# Fitting a nanobody to a carrot HMA domain

How can one binder complement a surface that mixes positive charges, negative charges, hydrophobic side chains and exposed backbone? Charges need partners, hydrophobic groups need cover, and backbone hydrogen bonds need precise alignment. This is the problem posed by an HMA domain-containing protein from carrot (Daucus carota subsp. sativus), approached here with a 115-residue nanobody.

Target sequence: MLALYFNFVFTVLISSDSAQKIELKVNMKCQKCRTEVLKAVTKVPGVDHVSANVENEVVTIIGDVDPVLVTSKVRKAGKRAEIIGVGPARREN

Starting nanobody: QVQLQESGGGLVQAGGSLRLSCAVSGITVSNVDVYWYRQAPGKQRELVAIILKDGSTYYADSAKGRFTISRDNTKNTVYLQMDNLKPEDTAVYYCNALYGTTVYWGQGTQVTVSS

Structure prediction before any mutation:
Amino acid sequence: MLALYFNFVFTVLISSDSAQKIELKVNMKCQKCRTEVLKAVTKVPGVDHVSANVENEVVTIIGDVDPVLVTSKVRKAGKRAEIIGVGPARREN
Amino acid sequence: QVQLQESGGGLVQAGGSLRLSCAVSGITVSNVDVYWYRQAPGKQRELVAIILKDGSTYYADSAKGRFTISRDNTKNTVYLQMDNLKPEDTAVYYCNALYGTTVYWGQGTQVTVSS
């Protein structure tokens, strides 16, 4: 969403059926750490779903969210976080 | 085809209880994380509760101690038990699940709590 918003070449058409998949690498080694990350991320407006894998330390966020904002929230929760991927996702109902 | 359908909403007096159901079809409910959200008129949608594939649960602060999420794998259904309801809980409640790269939403069920 934000990438499309900042690219004025395309006269932006915001689609309510589209979302982003954001992948973060986060230092979380335990289930308590996973819970803290879930708490921080799910408070960000536009988050639909979060998957947090402790084993590979990857958090996947689906939604119409600013990747920088969600990363900042994880860092404020005391975790090291870096964006390792941003790509398309979809919503259906 | 993956579908989620909420049911169990209604009108209830403050202090009362409701149990919401999120019936899942097209996928096995124990293979996905299931979220409950709610949205009151004029407000942003907010998380209520999560049940992860492994059975672990998480609750938003507004739900802790009053709401319980659970899963019945034989009925392929996730439940949200809501106790000690308050007028502030009035909202449309939605469930969702991620499968592949698509988030599937239900249509929502209205919960109205009168004072």
């Amino acid at each position: 969403m934000l990438a499309l918003y900042f690219n004025f070449v395309f006269t932006v058409l915001i689609s309510s059926d589209s979302a982003q998949k954001i992948e973060l690498k986060v230092n979380m080694k335990c289930q308590k750490c996973r819970t803290e990350v879930l708490k921080a991320v799910t408070k960000v407006p536009g988050v639909d779903h979060v998957s947090a894998n402790v084993e590979n330390e990857v958090v996947t966020i689906i939604g119409d969210v600013d990747p920088v904002l969600v990363t900042s929230k994880v860092r404020k929760a005391g975790k090291r976080a870096e964006i390792i991927g941003v790509g398309p996702a979809r919503r259906e109902n | 085809q993956v579908q989620l359908q909420e049911s169990g909403g209604g009108l209830v007096q403050a202090g009362g209880s409701l149990r919401l159901s999120c019936a899942v079809s097209g996928i096995t409910v124990s293979n996905v994380d299931v979220y409950w959200y709610r949205q009151a008129p004029g407000k942003q949608r907010e998380l209520v509760a999560i049940i992860l594939k492994d059975g672990s649960t998480y609750y938003a602060d507004s739900a802790k101690g009053r709401f319980t999420i659970s899963r019945d794998n034989t009925k392929n259904t996730v439940y949200l038990q809501m106790d000690n309801l308050k007028p502030e809980d009035t909202a449309v409640y939605y469930c969702n699940a991620l499968y592949g790269t698509t988030v599937y939403w239900g249509q929502g069920t209205q919960v109205t709590v009168s004072s």

Residues are numbered sequentially along each chain, without an antibody numbering scheme. All structures are computed, and every verdict rests on predicted interface scores instead of measured affinity. Each mutant is compared with the reference, meaning the best design so far.

## D33H

What happens when histidine replaces the binder's D33, in CDR1? The mutant is predicted to bind far worse. D33 only grazes target H49, V50 and S51, yet with histidine the model cannot place the binder reliably. Such light contacts do not explain the loss.

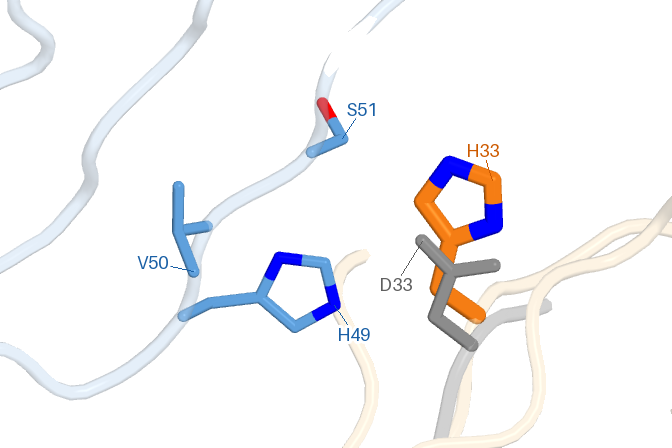
D33H beside target H49, V50 and S51, with the old side chain gray, the new one orange and target residues blue. Here and below, any dashes link polar atoms that lie close in one sampled model; the text counts only contacts that most of the models share.

## Y104R

Does arginine suit the binder's position 104, in CDR3? Y104R is far inferior by the score. The tyrosine rests against target E92, and although arginine could in principle pair with that acid, no dependable binding arrangement emerges. The ring's flat surface may matter more than an opposite charge.

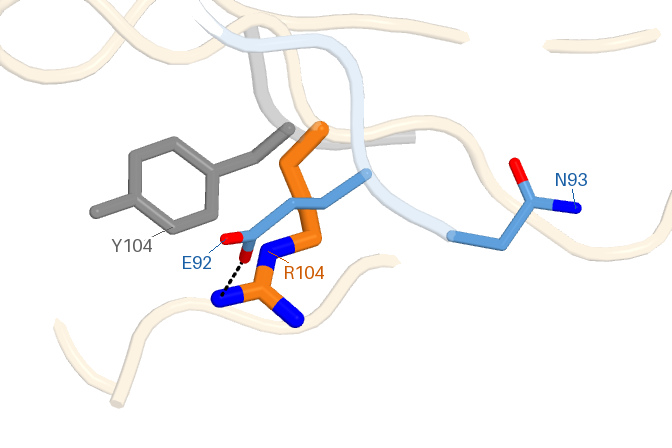
Y104R with target E92 and N93.

## D33I

How does hydrophobic isoleucine fare at binder position 33? It is predicted to impair binding greatly. Aspartate's light touch on target H49, V50 and S51 gives way to an uncertain placement of the whole nanobody.

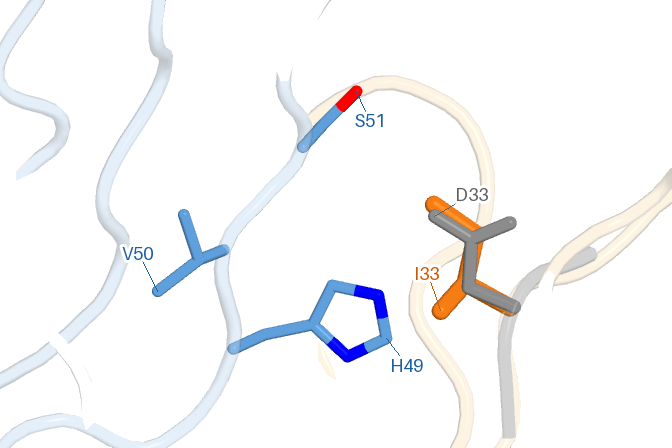
D33I overlaid on the reference pose, near target H49, V50 and S51.

## D33V

And valine, one carbon smaller? D33V is also predicted to bind far worse, with no trustworthy model of the complex. Since valine is close to aspartate in size, bulk alone seems an unlikely cause. All three replacements remove the carboxylate, which may support the loop or favor the approach to target H49.

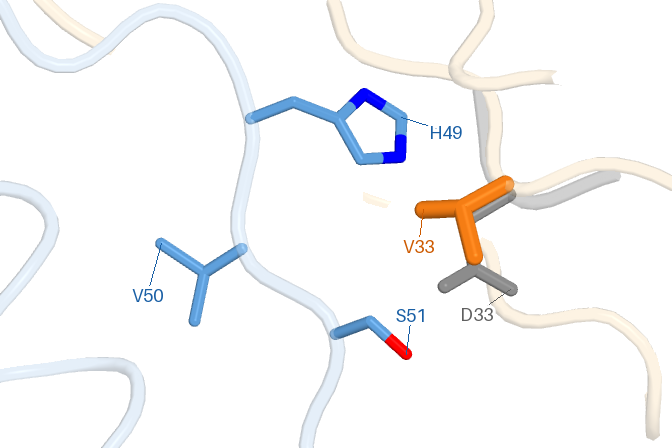
D33V overlaid on the reference pose, near target H49, V50 and S51.

## L98N

Can polar asparagine stand in for the binder's L98, in CDR3? The mutant is inferior by the score. Leucine lies against target H49 and I62, whereas asparagine leaves the docking uncertain. An amide may be costly to strip of water beside the hydrophobic I62.

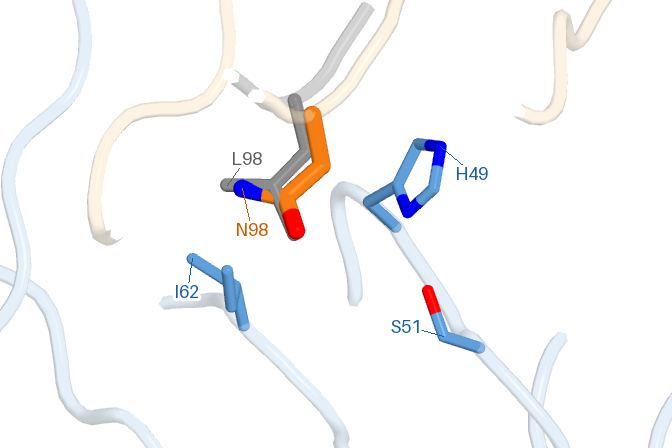
L98N with target H49, S51 and I62.

## I50E

What does an acid do at the binder's I50, in CDR2? I50E is predicted to impair binding severely. Isoleucine just brushes target T42, and glutamate yields no settled complex. The likely problem is an unpaired charge near the target's L38.

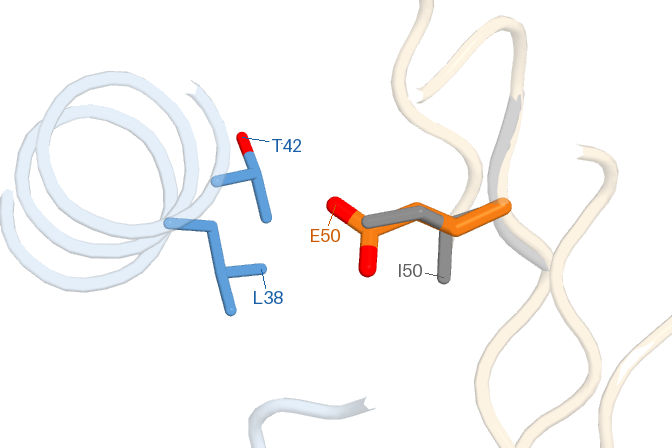
I50E overlaid on the reference pose, near target L38 and T42.

## I50M

What about flexible, uncharged methionine there? I50M is about level with the reference by the score, so isoleucine stays. Methionine reaches target L38, where isoleucine only skims T42. The position seems to accept either nonpolar side chain, but a new contact need not bring a gain.

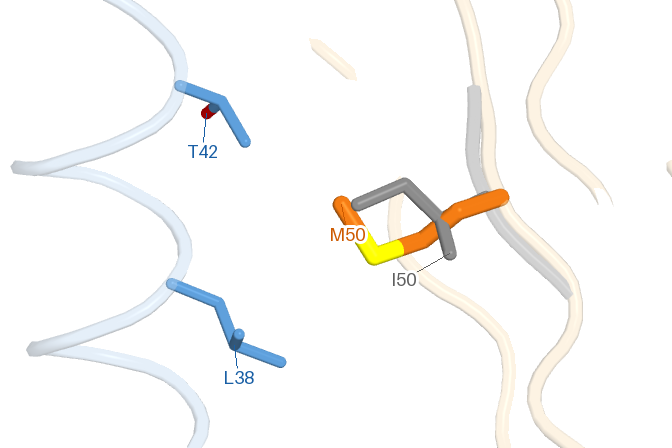
I50M with target L38 and T42.

## Y35R

Can arginine take over from the binder's Y35, in CDR1? The mutant is predicted to bind far worse. Tyrosine covers target H49 and V50 and hydrogen-bonds to the V50 backbone. With arginine the binder finds no reliable position, perhaps because a flexible, charged chain cannot reproduce that combination of ring and hydroxyl.

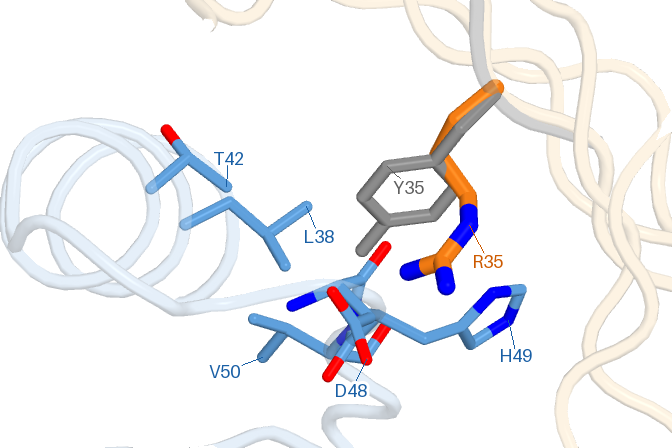
Y35R overlaid on the reference pose, near target L38, T42, D48, H49 and V50.

## S56D

What follows from turning the binder's S56, in CDR2, into aspartate? S56D is predicted to improve binding and becomes the reference. Serine's hydrogen bond to target R34 is replaced by a salt bridge, plus a hydrogen bond to target Q31. Elsewhere, binder R45 gains a hydrogen bond to the target's V47 backbone. Binder D54 already pairs with R34, so the arginine appears able to engage two acids.

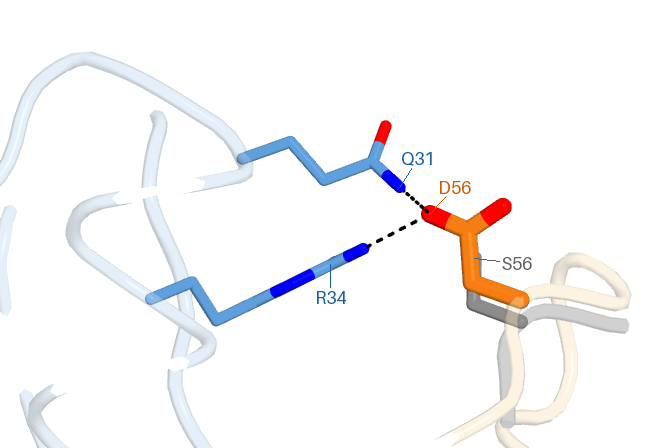
S56D with target Q31 and R34.

## V103A

How does trimming the binder's V103, in CDR3, to alanine turn out? It is far inferior by the score. Valine sits against target D48 and I62 while its backbone hydrogen-bonds to those of R90 and E92. Alanine could make the same backbone bonds, yet the complex becomes uncertain, suggesting that valine's side chain holds this strand-like pairing in place.

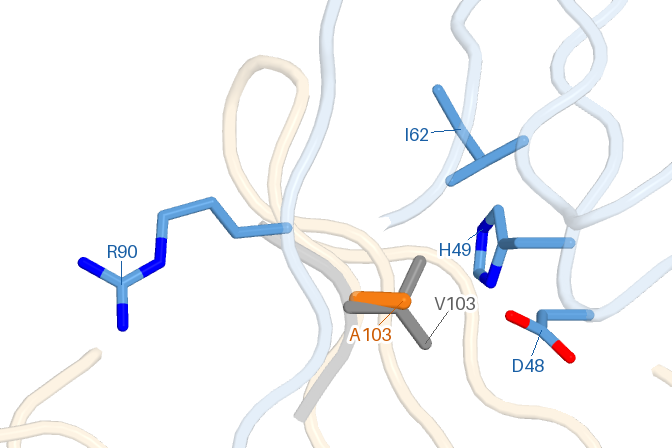
V103A overlaid on the reference pose, near target D48, H49, I62 and R90.

## Y58I

What if isoleucine replaces the binder's Y58, in CDR2? The mutant is predicted to bind far better, and the reference now carries S56D and Y58I. Tyrosine contacts target T35 and K39; isoleucine keeps both and adds L38. A compact, branched side chain probably nests against this helix better than a broad ring does.

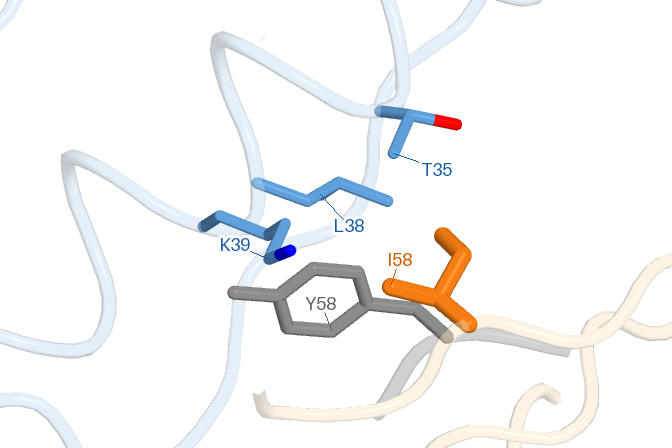
Y58I with target T35, L38 and K39.

## V103W

How does the much larger tryptophan do at binder position 103? V103W is predicted to impair binding greatly. In the reference, valine fits among target D48, H49 and I62 and keeps its backbone bonds to R90 and E92. Tryptophan gives no credible docking. Taken with alanine, this points to a space that needs filling but has little room to spare.

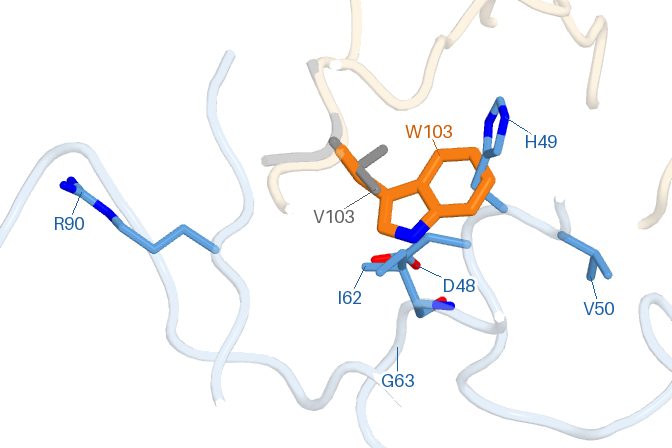
V103W overlaid on the reference pose, near target D48, H49, V50, I62, G63 and R90.

## Y35S

Is serine, with its own hydroxyl, a substitute for the binder's Y35? The mutant is predicted to bind worse. Tyrosine now spans target T42, H49 and V50 and bonds to the V50 backbone, while serine retains only a faint contact with H49. Alongside the arginine result, this suggests that the ring supplies both packing and the reach its hydroxyl needs.

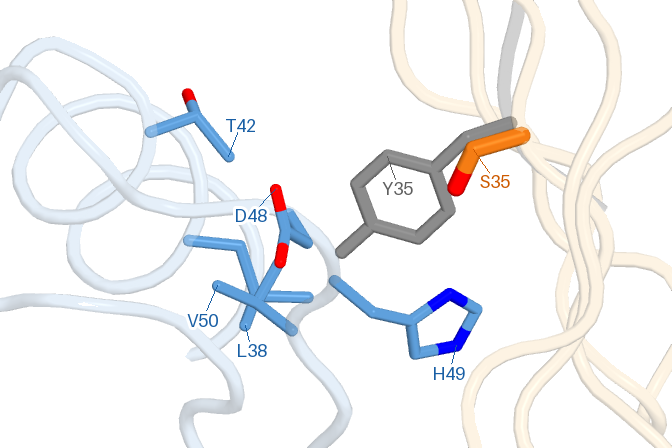
Y35S with target L38, T42, D48, H49 and V50.

## A97E

What is the effect of glutamate at the binder's A97, in CDR3? A97E is far inferior by the score. Both side chains make only marginal contact with target H49, so the contacts leave the drop unexplained.

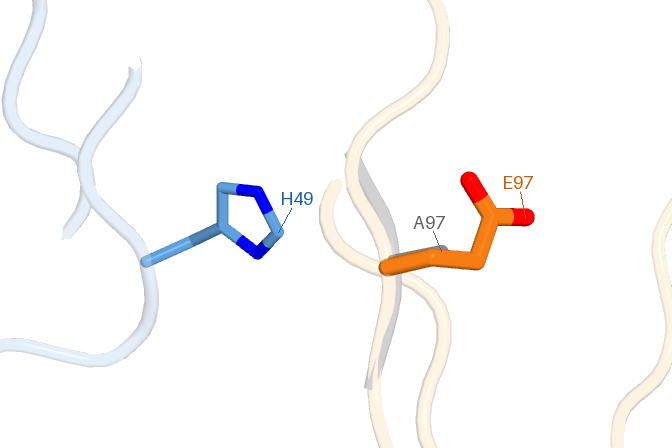
A97E with target H49.

## A97K

Does a positive charge there behave differently? A97K is likewise predicted to bind far worse. The slight contact with target H49 persists, but binder D61 loses its salt bridge to target K39. Because both charges are penalized, a long, charged side chain may disturb the base of the loop whatever its sign.

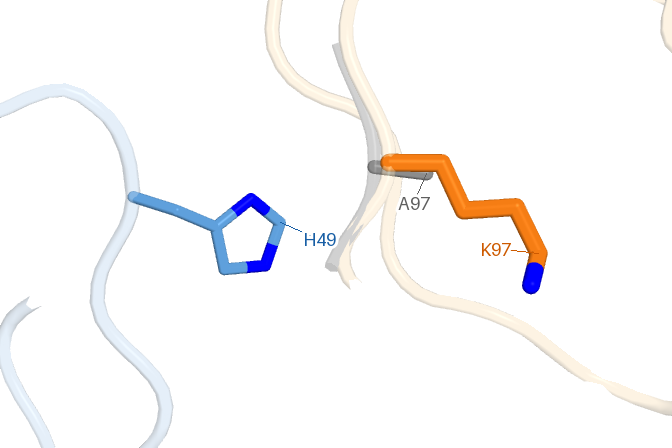
A97K with target H49.

## L98A

What comes of shortening the binder's L98 to alanine? L98A is superior by the score and joins the reference. Alanine keeps the contact with target H49 and gives up I62, while binder V103 gains contact with target R91. Less bulk may let CDR3 settle more closely, without the polar amide that asparagine brought.

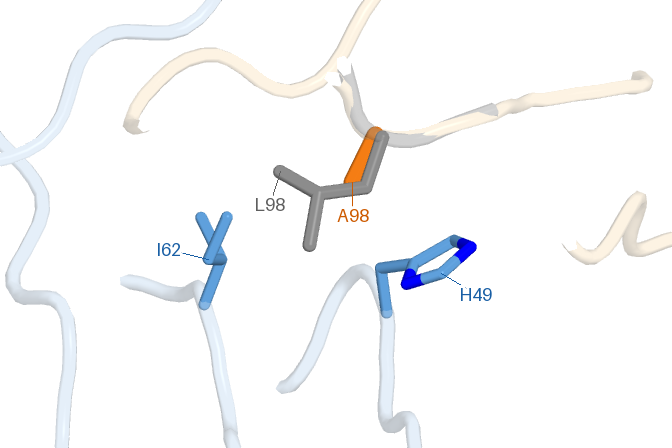
L98A with target H49 and I62.

## Y104D

How does aspartate fare in place of the binder's Y104? It is predicted to impair binding greatly. Tyrosine's contact with target E92 disappears, aspartate finds no lasting partner, and the nanobody shifts. Binder V103 picks up target H49, but binder Y35 leaves T42, the D61 salt bridge to target K39 breaks, and binder T101 loses its backbone bond to R90. Repulsion from E92 may contribute, although the arginine result makes loss of the ring the likelier shared cause.

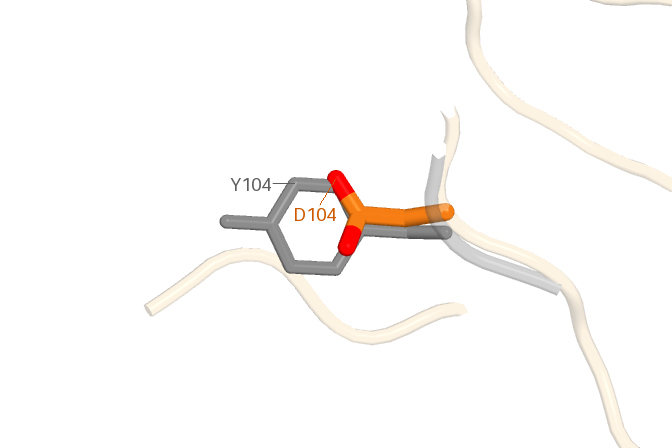
Y104D, with the reference binder overlaid on the new pose and no target residue near enough to draw.

## What this target wants

The best design combines S56D, Y58I and L98A. It is predicted to bind far better than the starting nanobody, and its interface is modelled with confidence.

Final nanobody: QVQLQESGGGLVQAGGSLRLSCAVSGITVSNVDVYWYRQAPGKQRELVAIILKDGDTIYADSAKGRFTISRDNTKNTVYLQMDNLKPEDTAVYYCNAAYGTTVYWGQGTQVTVSS

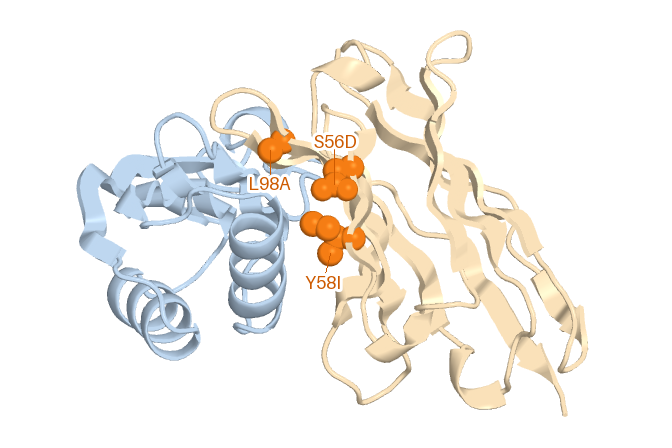
The final complex, with the target pale blue, the binder pale orange and the mutated side chains as orange spheres.

Along the target's helix, the predictions favor acids at binder positions 54 and 56 to meet R34, and isoleucine at 58 against T35, L38 and K39. Binder position 50 suits a nonpolar side chain near L38, and binder D61 supplies a salt bridge to K39.

Along the target's strands, they favor binder Y35 over H49 and V50, with binder Y37, R45 and N96 engaging D48. In CDR3, the backbones of T101, V103 and W105 pair with target R90 and E92. That loop does best with alanine at 97 and 98, valine at 103 and tyrosine at 104.

The predictions argue against glutamate at binder position 50, either charge at 97 or 104, asparagine at 98, replacing Y35, and markedly shrinking or enlarging V103. They also favor keeping D33, a reminder that a residue with few contacts is not necessarily free to change.